The target was the ferric uptake regulation protein.

Target sequence: MAQHTDLDTLKQQFADFLKRKKYRNTQERYKVLDRIAELDRHFSADELYVYMNTHGDRISRATIYSTLDLLTKCNILMKHRFQGDSAHYELSSRMPDHDHLICIECGRITEFREKTIDEIRQRVSEELGFRPLSHSLQIFAVCKDPVNCEYNKGE

Starting binder sequence: GMSPLEMARYLFEDNDPNDDDALLDFREYFASNADPDDPALRREMDEAYEQAKAEFMRRRANQ

Co-folded model of the target and the binder:
Amino acid sequence: MAQHTDLDTLKQQFADFLKRKKYRNTQERYKVLDRIAELDRHFSADELYVYMNTHGDRISRATIYSTLDLLTKCNILMKHRFQGDSAHYELSSRMPDHDHLICIECGRITEFREKTIDEIRQRVSEELGFRPLSHSLQIFAVCKDPVNCEYNKGE
Amino acid sequence: GMSPLEMARYLFEDNDPNDDDALLDFREYFASNADPDDPALRREMDEAYEQAKAEFMRRRANQ
């Protein structure tokens, strides 16, 4: 998904936003963006914190939360609330490629693409007099095999 | 969810007390998330910030 050239474009977009809005422009914020591009999936702030600190990036939670907020404000990230109070993030460039299926018991998020949903978006939008740009669909479910579900393994 | 104070303590839990950028990042985060039309929440966030800052500075002074 993210290429080196694409990452440089995102960094320039972020730098321009920080300058225009008069936020501090710190190297740690770009390191956060580097790691987000490496993950190239959904993540919570806690997942990113563990990922970065496991990889030797000593980054505070305050810096991670602040940077995620700023990246969302400049539309580099999309913020989701799939289940509970914990927010999940992904690069906005990933949004046209998939939808989400969420287990309400274990919180597992499964990405999927279904062409029929794309067709419904197109047809409904046009019938109502709109030109569609995107959609976001979440399906909430339970795991069919709860014995092998990570949420239930601690029984 | 977390209250503003619970969030403030969580954000500083593993911070290096000599890391001034973390304090500034926290200040920026709370300022950008304070709803100007909700004065009770704003007051609670301000109190949480000041309490977390005091705890952070006390750790720094004990170094």
């Amino acid at each position: 998904m993210a290429q080196h050239t694409d990452l440089d474009t995102l960094k320039q977009q972020f730098a321009d936003f920080l300058k225009r809005k008069k936020y501090r422009n710190t190297q740690e914020r770009y390191k956060v963006l580097d790691r987000i591009a490496e993950l190239d999936r959904h993540f919570s702030a806690d997942e990113l914190y563990v990922y970065m600190n496991t990889h030797g990036d000593r980054i505070s939670r305050a810096t991670i939360y602040s940077t995620l907020d700023l990246l969302t404000k400049c539309n580099i990230l999309m913020k989701h609330r799939f289940q509970g109070d914990s927010a999940h993030y992904e690069l906005s460039s990933r949004m046209p490629d998939h939808d989400h299926l969420i287990c309400i018991e274990c919180g597992r998020i499964t990405e999927f693409r279904e062409k029929t949903i794309d067709e419904i978006r197109q047809r409904v939008s046009e019938e109502l007099g709109f030109r569609p740009l995107s959609h976001s669909l979440q399906i909430f479910a339970v795991c069919k095999d709860p014995v092998n579900c990570e949420y239930n393994k601690g029984e | 969810g977390m209250s503003p104070l619970e969030m403030a303590r969580y954000l500083f839990e593993d911070n290096d007390p000599n890391d001034d950028d973390a304090l500034l990042d926290f200040r920026e985060y709370f300022a950008s998330n304070a709803d100007p039309d909700d004065p009770a929440l704003r007051r609670e966030m301000d109190e949480a910030y000041e309490q977390a800052k005091a705890e952070f500075m006390r750790r720094r002074a004990n170094q």

All structures and binding effects described here, however plausible, were computed and not measured.

As a result of replacing Leu11 with Tyr in the binder's first helix, predicted affinity fell sharply. The leucine had rested against target Arg61, Ala62 and Tyr65, and the mutant could not be placed reliably. A large aromatic ring may not have fitted among these residues.

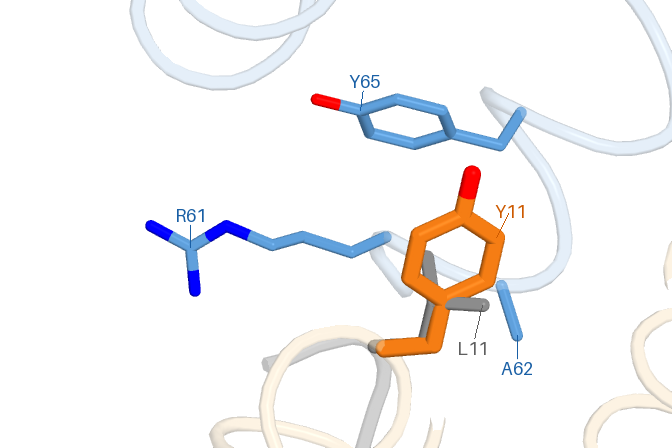
Leu11 to Tyr, with the old side chain in gray, the new one in orange and target Arg61, Ala62 and Tyr65 in blue. The close-ups each come from a single predicted structure, whose polar contacts are dashed; the text follows the consensus of the predictions, so the two can differ.

The model indicated that Tyr10 to Glu greatly weakened the interface. This first-helix tyrosine had hydrogen-bonded to target Asp46 and Arg61 and lain against Arg61 and Tyr65. No dependable binding mode emerged for the mutant, plausibly because it lacked the ring and brought a negative charge toward Asp46.

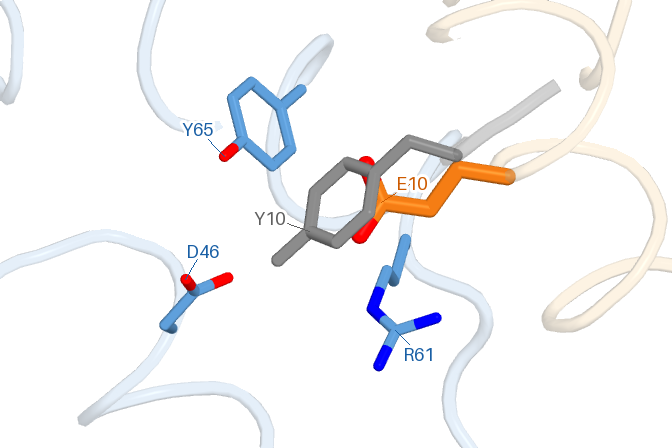
Tyr10 to Glu, laid onto the earlier design's pose, with target Asp46, Arg61 and Tyr65.

Computed scoring placed Glu28 to Asn, in the binder's second helix, far below the starting design. The glutamate had formed salt bridges with target Arg24 and Arg29, which a short, neutral amide could not reproduce. The mutant's own contacts remained uncertain.

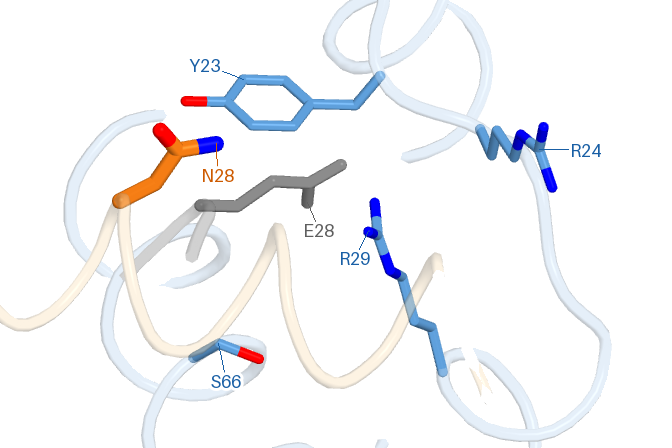
Binder Glu28 to Asn, with target Tyr23, Arg24, Arg29 and Ser66.

Leu11 to His was predicted to give a much worse binder. No convincing complex was obtained, but the polar ring was probably a poor substitute for leucine's hydrocarbon surface against target Arg61, Ala62 and Tyr65.

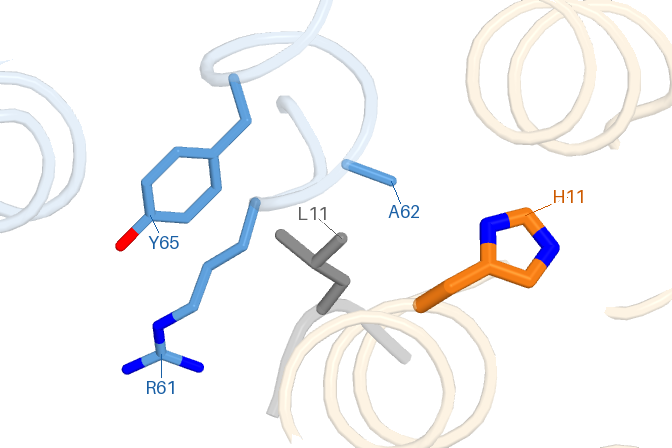
Leu11 to His, with target Arg61, Ala62 and Tyr65.

With Asn15 to Ala, in the loop between the binder's first two helices, predicted affinity increased. The asparagine had only grazed target Ser60, Arg61 and Ala62, and the alanine brushed Ser60 alone. Neighboring binder Asp14 gained a hydrogen bond to the backbone of target Arg61, while binder Gly1 lost its backbone hydrogen bond to target Asp85. The smaller side chain may have let the loop settle more favorably. This replacement was carried forward.

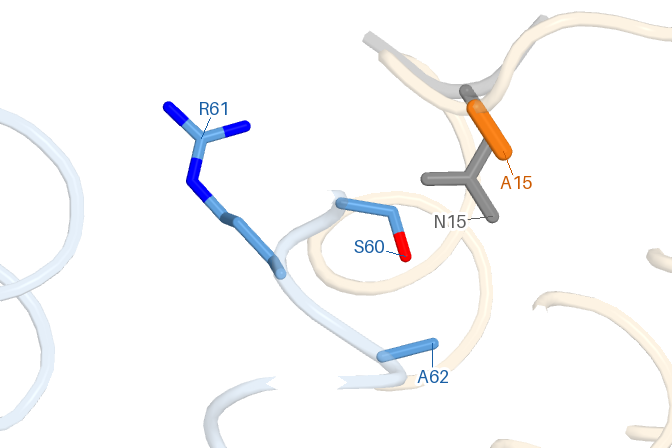
Asn15 to Ala, with target Ser60, Arg61 and Ala62.

According to the model, Tyr10 to Asp severely weakened the interface relative to the best design so far. The mutant's position on the target was unresolved. Aspartate presumably could not cover target Arg61 and Tyr65 as the ring had, and its charge would have opposed target Asp46, formerly a hydrogen-bond partner.

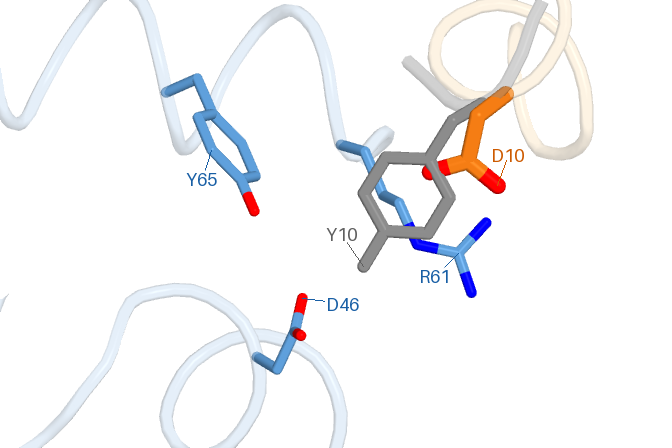
Tyr10 to Asp, laid onto the earlier design's pose, with target Asp46, Arg61 and Tyr65.

The calculations ranked Phe26 to Leu, in the second helix, above the best design so far. Both side chains made only marginal contact with target Ala62, but adjacent binder Asp25 now leaned on target Ser66. The benefit may therefore have been indirect, through a change in how the helix sat. Leu26 was retained alongside Ala15.

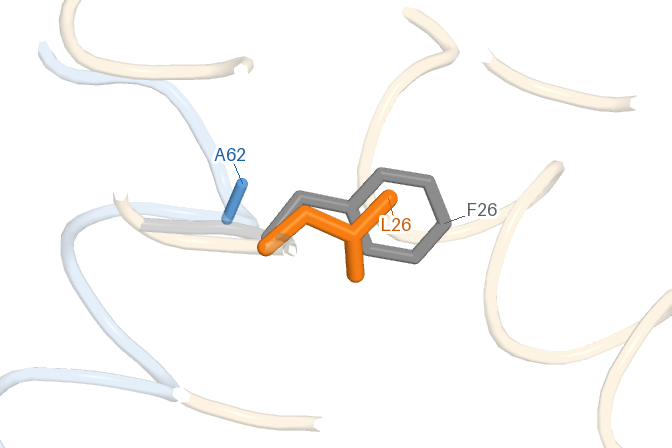
Phe26 to Leu, with target Ala62.

Tyr10 to Phe was predicted to be roughly neutral and was not adopted. Phenylalanine stayed against target Arg61 and Tyr65 but gave up the hydrogen bonds to Asp46 and Arg61. Binder Asp25 also lost contact with target Ser66, and binder Glu28 lost its salt bridge to target Arg24. The ring thus appeared to matter more than its hydroxyl group.

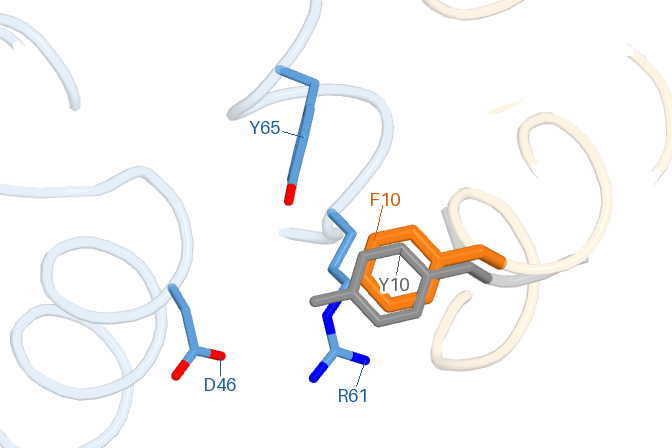
Tyr10 to Phe, with target Asp46, Arg61 and Tyr65.

After the replacement of Tyr10 with Trp, predicted affinity held. The indole lay against target Arg61 and Tyr65, and a backbone hydrogen bond to Arg61 took the place of the tyrosine's hydrogen bonds. Binder Asn33 gained a hydrogen bond to target Asp69, whereas binder Asp25 parted from target Ser66. The site seemed to accept a larger aromatic group without profiting from it, and Tyr10 was kept.

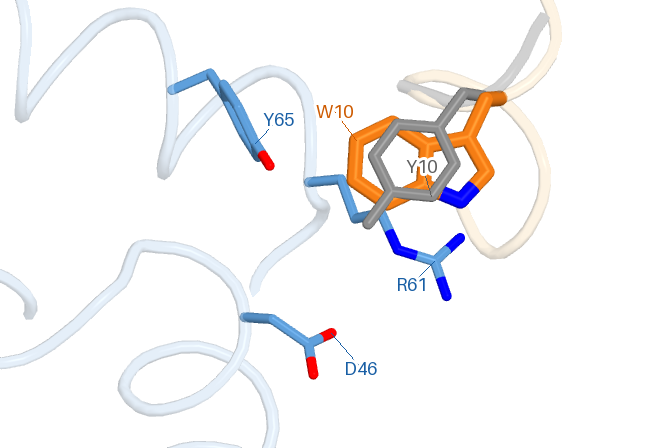
Tyr10 to Trp, with target Asp46, Arg61 and Tyr65.

In the model, Ala15 to Lys greatly weakened the interface. The alanine had scarcely reached target Ser60, and the lysine mutant yielded no trustworthy arrangement. A long, positive side chain may have crowded the loop or been repelled by nearby target Arg61.

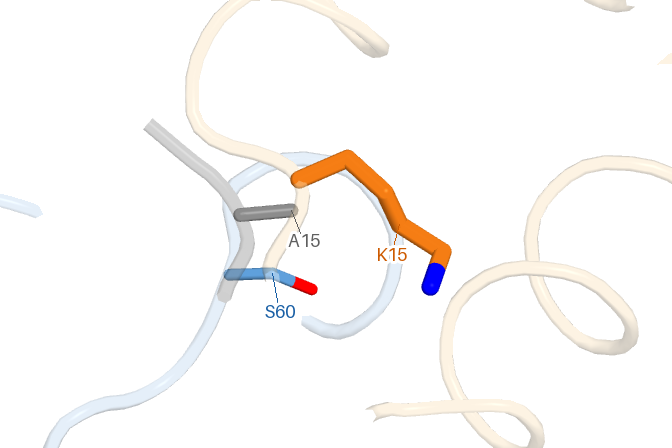
Ala15 to Lys, with target Ser60.

Computed scoring put binder Glu28 to Gln below the best design so far. Glutamine rested on target Tyr23 instead of forming salt bridges with Arg24 and Arg29. Binder Asp21 gained packing and a backbone hydrogen bond with target Arg24, binder Gly1 regained its bond to target Asp85, and binder Asp19 no longer lay near the like-charged target Glu28. However, binder Leu11 lost both its packing and a backbone-to-backbone hydrogen bond with target Ala62. As with asparagine, removing the charge was the likely cost, although the longer amide was better tolerated.

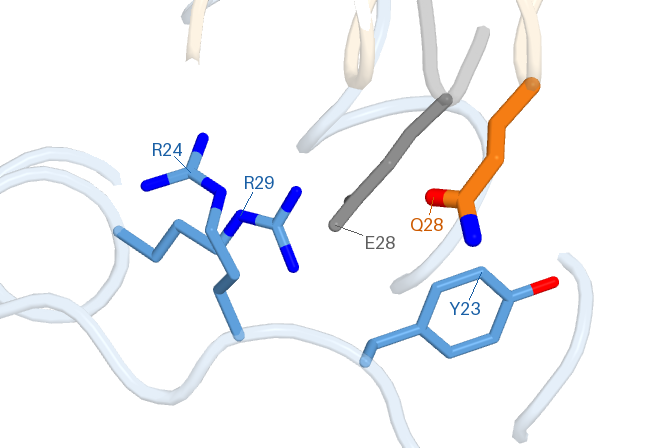
Binder Glu28 to Gln, with target Tyr23, Arg24 and Arg29.

Asp21 to Gln, in the second helix, was predicted to give a worse binder. The aspartate had formed a salt bridge with target Arg24 while lying close to the negative target Glu28. Glutamine removed that repulsion but offered Arg24 only a hydrogen bond, which suggested that the salt bridge was worth more than the repulsion cost.

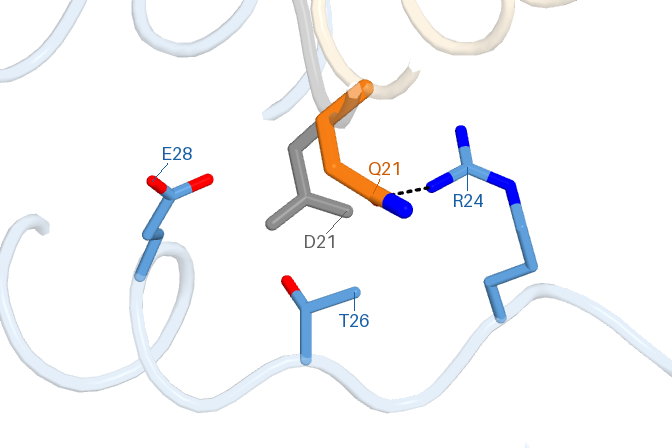
Asp21 to Gln, with target Arg24, Thr26 and Glu28.

As a result of changing Phe12 to Met in the first helix, predicted affinity rose. The phenylalanine had made no persistent contact with the target, and the methionine only skimmed target Ala62, so the contacts did not explain the gain. Met12 was carried forward with Ala15 and Leu26.

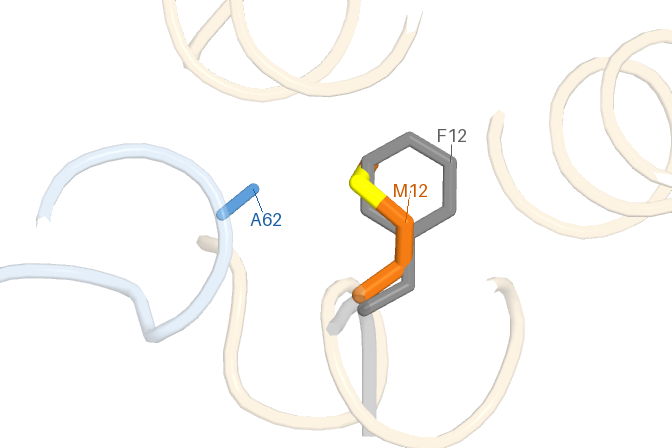
Phe12 to Met, with target Ala62.

The model indicated that Tyr10 to Phe, now made in the Met12 design, left the interface about as strong as before. The ring again met target Arg61 and Tyr65 without the tyrosine's hydrogen bonds. Binder Asp25 lost contact with target Ser66, and binder Ser32 lost a hydrogen bond to target Lys73. The hydroxyl once more appeared dispensable, but Tyr10 remained in place.

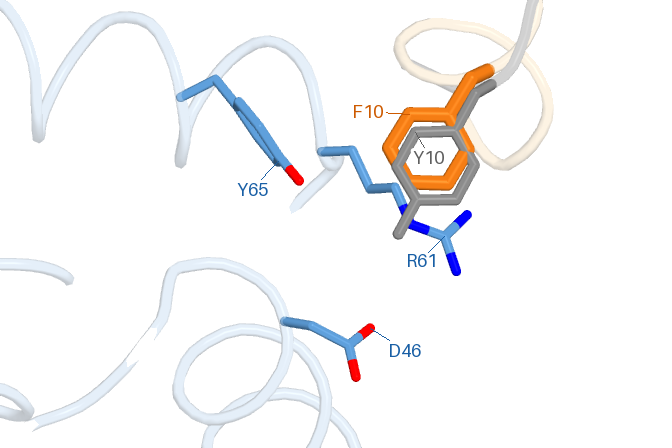
Tyr10 to Phe, with target Asp46, Arg61 and Tyr65.

The calculations placed Asn33 to Tyr, in the second helix, level with the best design so far. The asparagine had lightly touched target Asp69, and the tyrosine found no lasting partner on the target. This position probably lay too far toward the edge to contribute much, and the replacement was not kept.

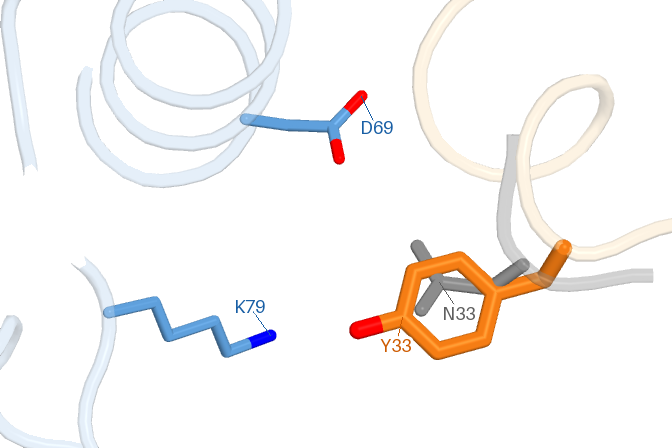
Asn33 to Tyr, with target Asp69 and Lys79.

Binder Glu28 to Arg was predicted to impair binding severely. The arginine lay against target Tyr23, forfeited the salt bridges to Arg24 and Arg29, and set a positive charge beside Arg29. Binder Asp25 also lost its salt bridge to target Arg24, although it gained a hydrogen bond to target Ser66 and escaped the like charge of target Glu28. Binder Tyr29 lost contact with that same serine. Together with the amide mutants, this pointed to a need for negative charge at binder position 28.

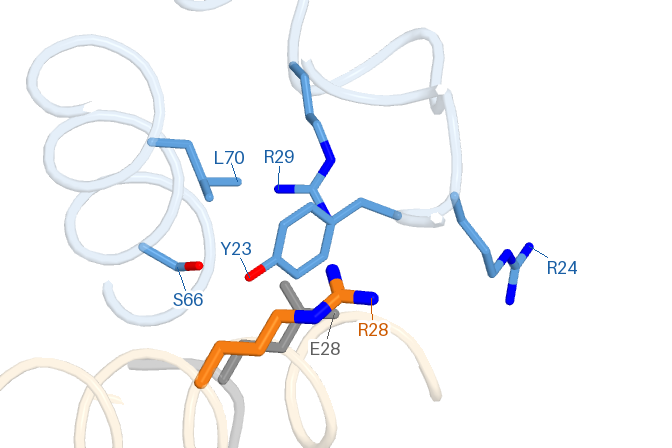
Binder Glu28 to Arg, with target Tyr23, Arg24, Arg29, Ser66 and Leu70.

With Leu11 to Lys, predicted affinity dropped steeply. Lysine preserved the packing against target Arg61, Ala62 and Tyr65 and the backbone hydrogen bond with Ala62. Elsewhere, binder Tyr10 lost contact with target Tyr65, and binder Ser32 lost its hydrogen bond to target Lys73. The penalty may have come from partly burying a positive charge beside Arg61.

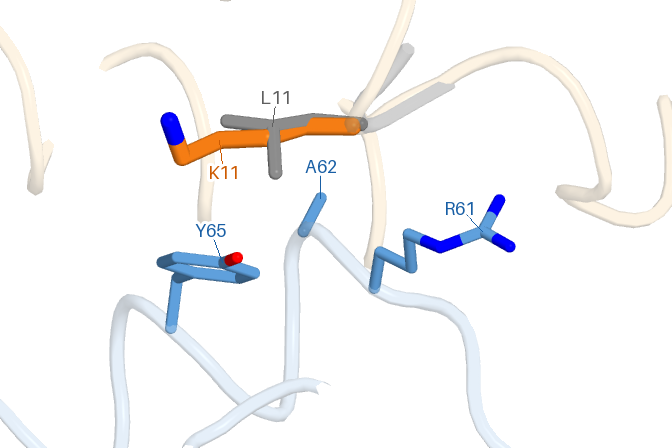
Leu11 to Lys, with target Arg61, Ala62 and Tyr65.

According to the model, Leu11 to Val left the strength of the interface essentially unchanged. Valine kept the leucine's contacts with target Arg61, Ala62 and Tyr65, and binder Met7 came to rest on Tyr65. Binder Glu28 exchanged its salt bridge with target Arg24 for a hydrogen bond to that residue's backbone and contact with target Tyr23. A smaller aliphatic side chain apparently sufficed where aromatic, polar or charged ones had not. Leu11 was retained.

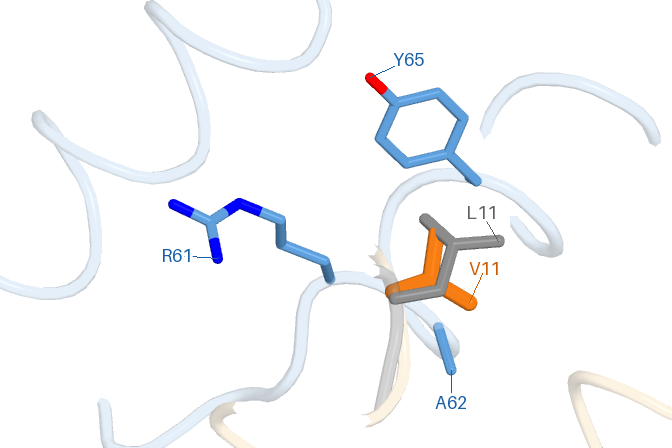
Leu11 to Val, with target Arg61, Ala62 and Tyr65.

The best design overall combined Phe12 to Met, Asn15 to Ala and Phe26 to Leu. It ranked far above the starting design in predicted binding, and its interface was modeled with confidence.

Final binder sequence: GMSPLEMARYLMEDADPNDDDALLDLREYFASNADPDDPALRREMDEAYEQAKAEFMRRRANQ

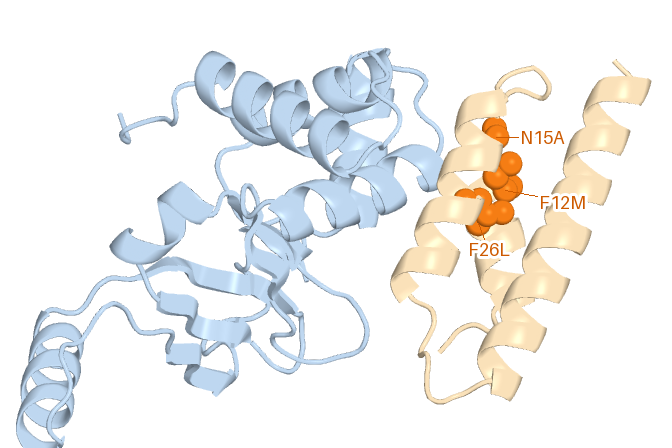
The final complex, with the target in pale blue, the binder in pale orange and the side chains that differ from the start as orange spheres.

Overall, the predictions favored a binder that covered target Arg61, Ala62 and Tyr65 with an aromatic residue at position 10 (Tyr, Phe or Trp) and an aliphatic one at position 11 (Leu or Val). They also favored an acidic second helix, with binder Asp21 paired to target Arg24, and binder Asp25 and Glu28 paired to both Arg24 and Arg29. Further support came from binder Glu13 and Asp14 at target Arg61 and Tyr49, and from binder Tyr29 across target Tyr65, Ser66 and Asp69, although these positions, like Asp25, were never varied. At the margins, the preferred binder residues were a small Ala at position 15, and Met and Leu instead of Phe at positions 12 and 26. The predictions argued against an acid at binder position 10, a bulky ring or positive charge at 11, lysine at 15, and any loss of negative charge at 21 or 28.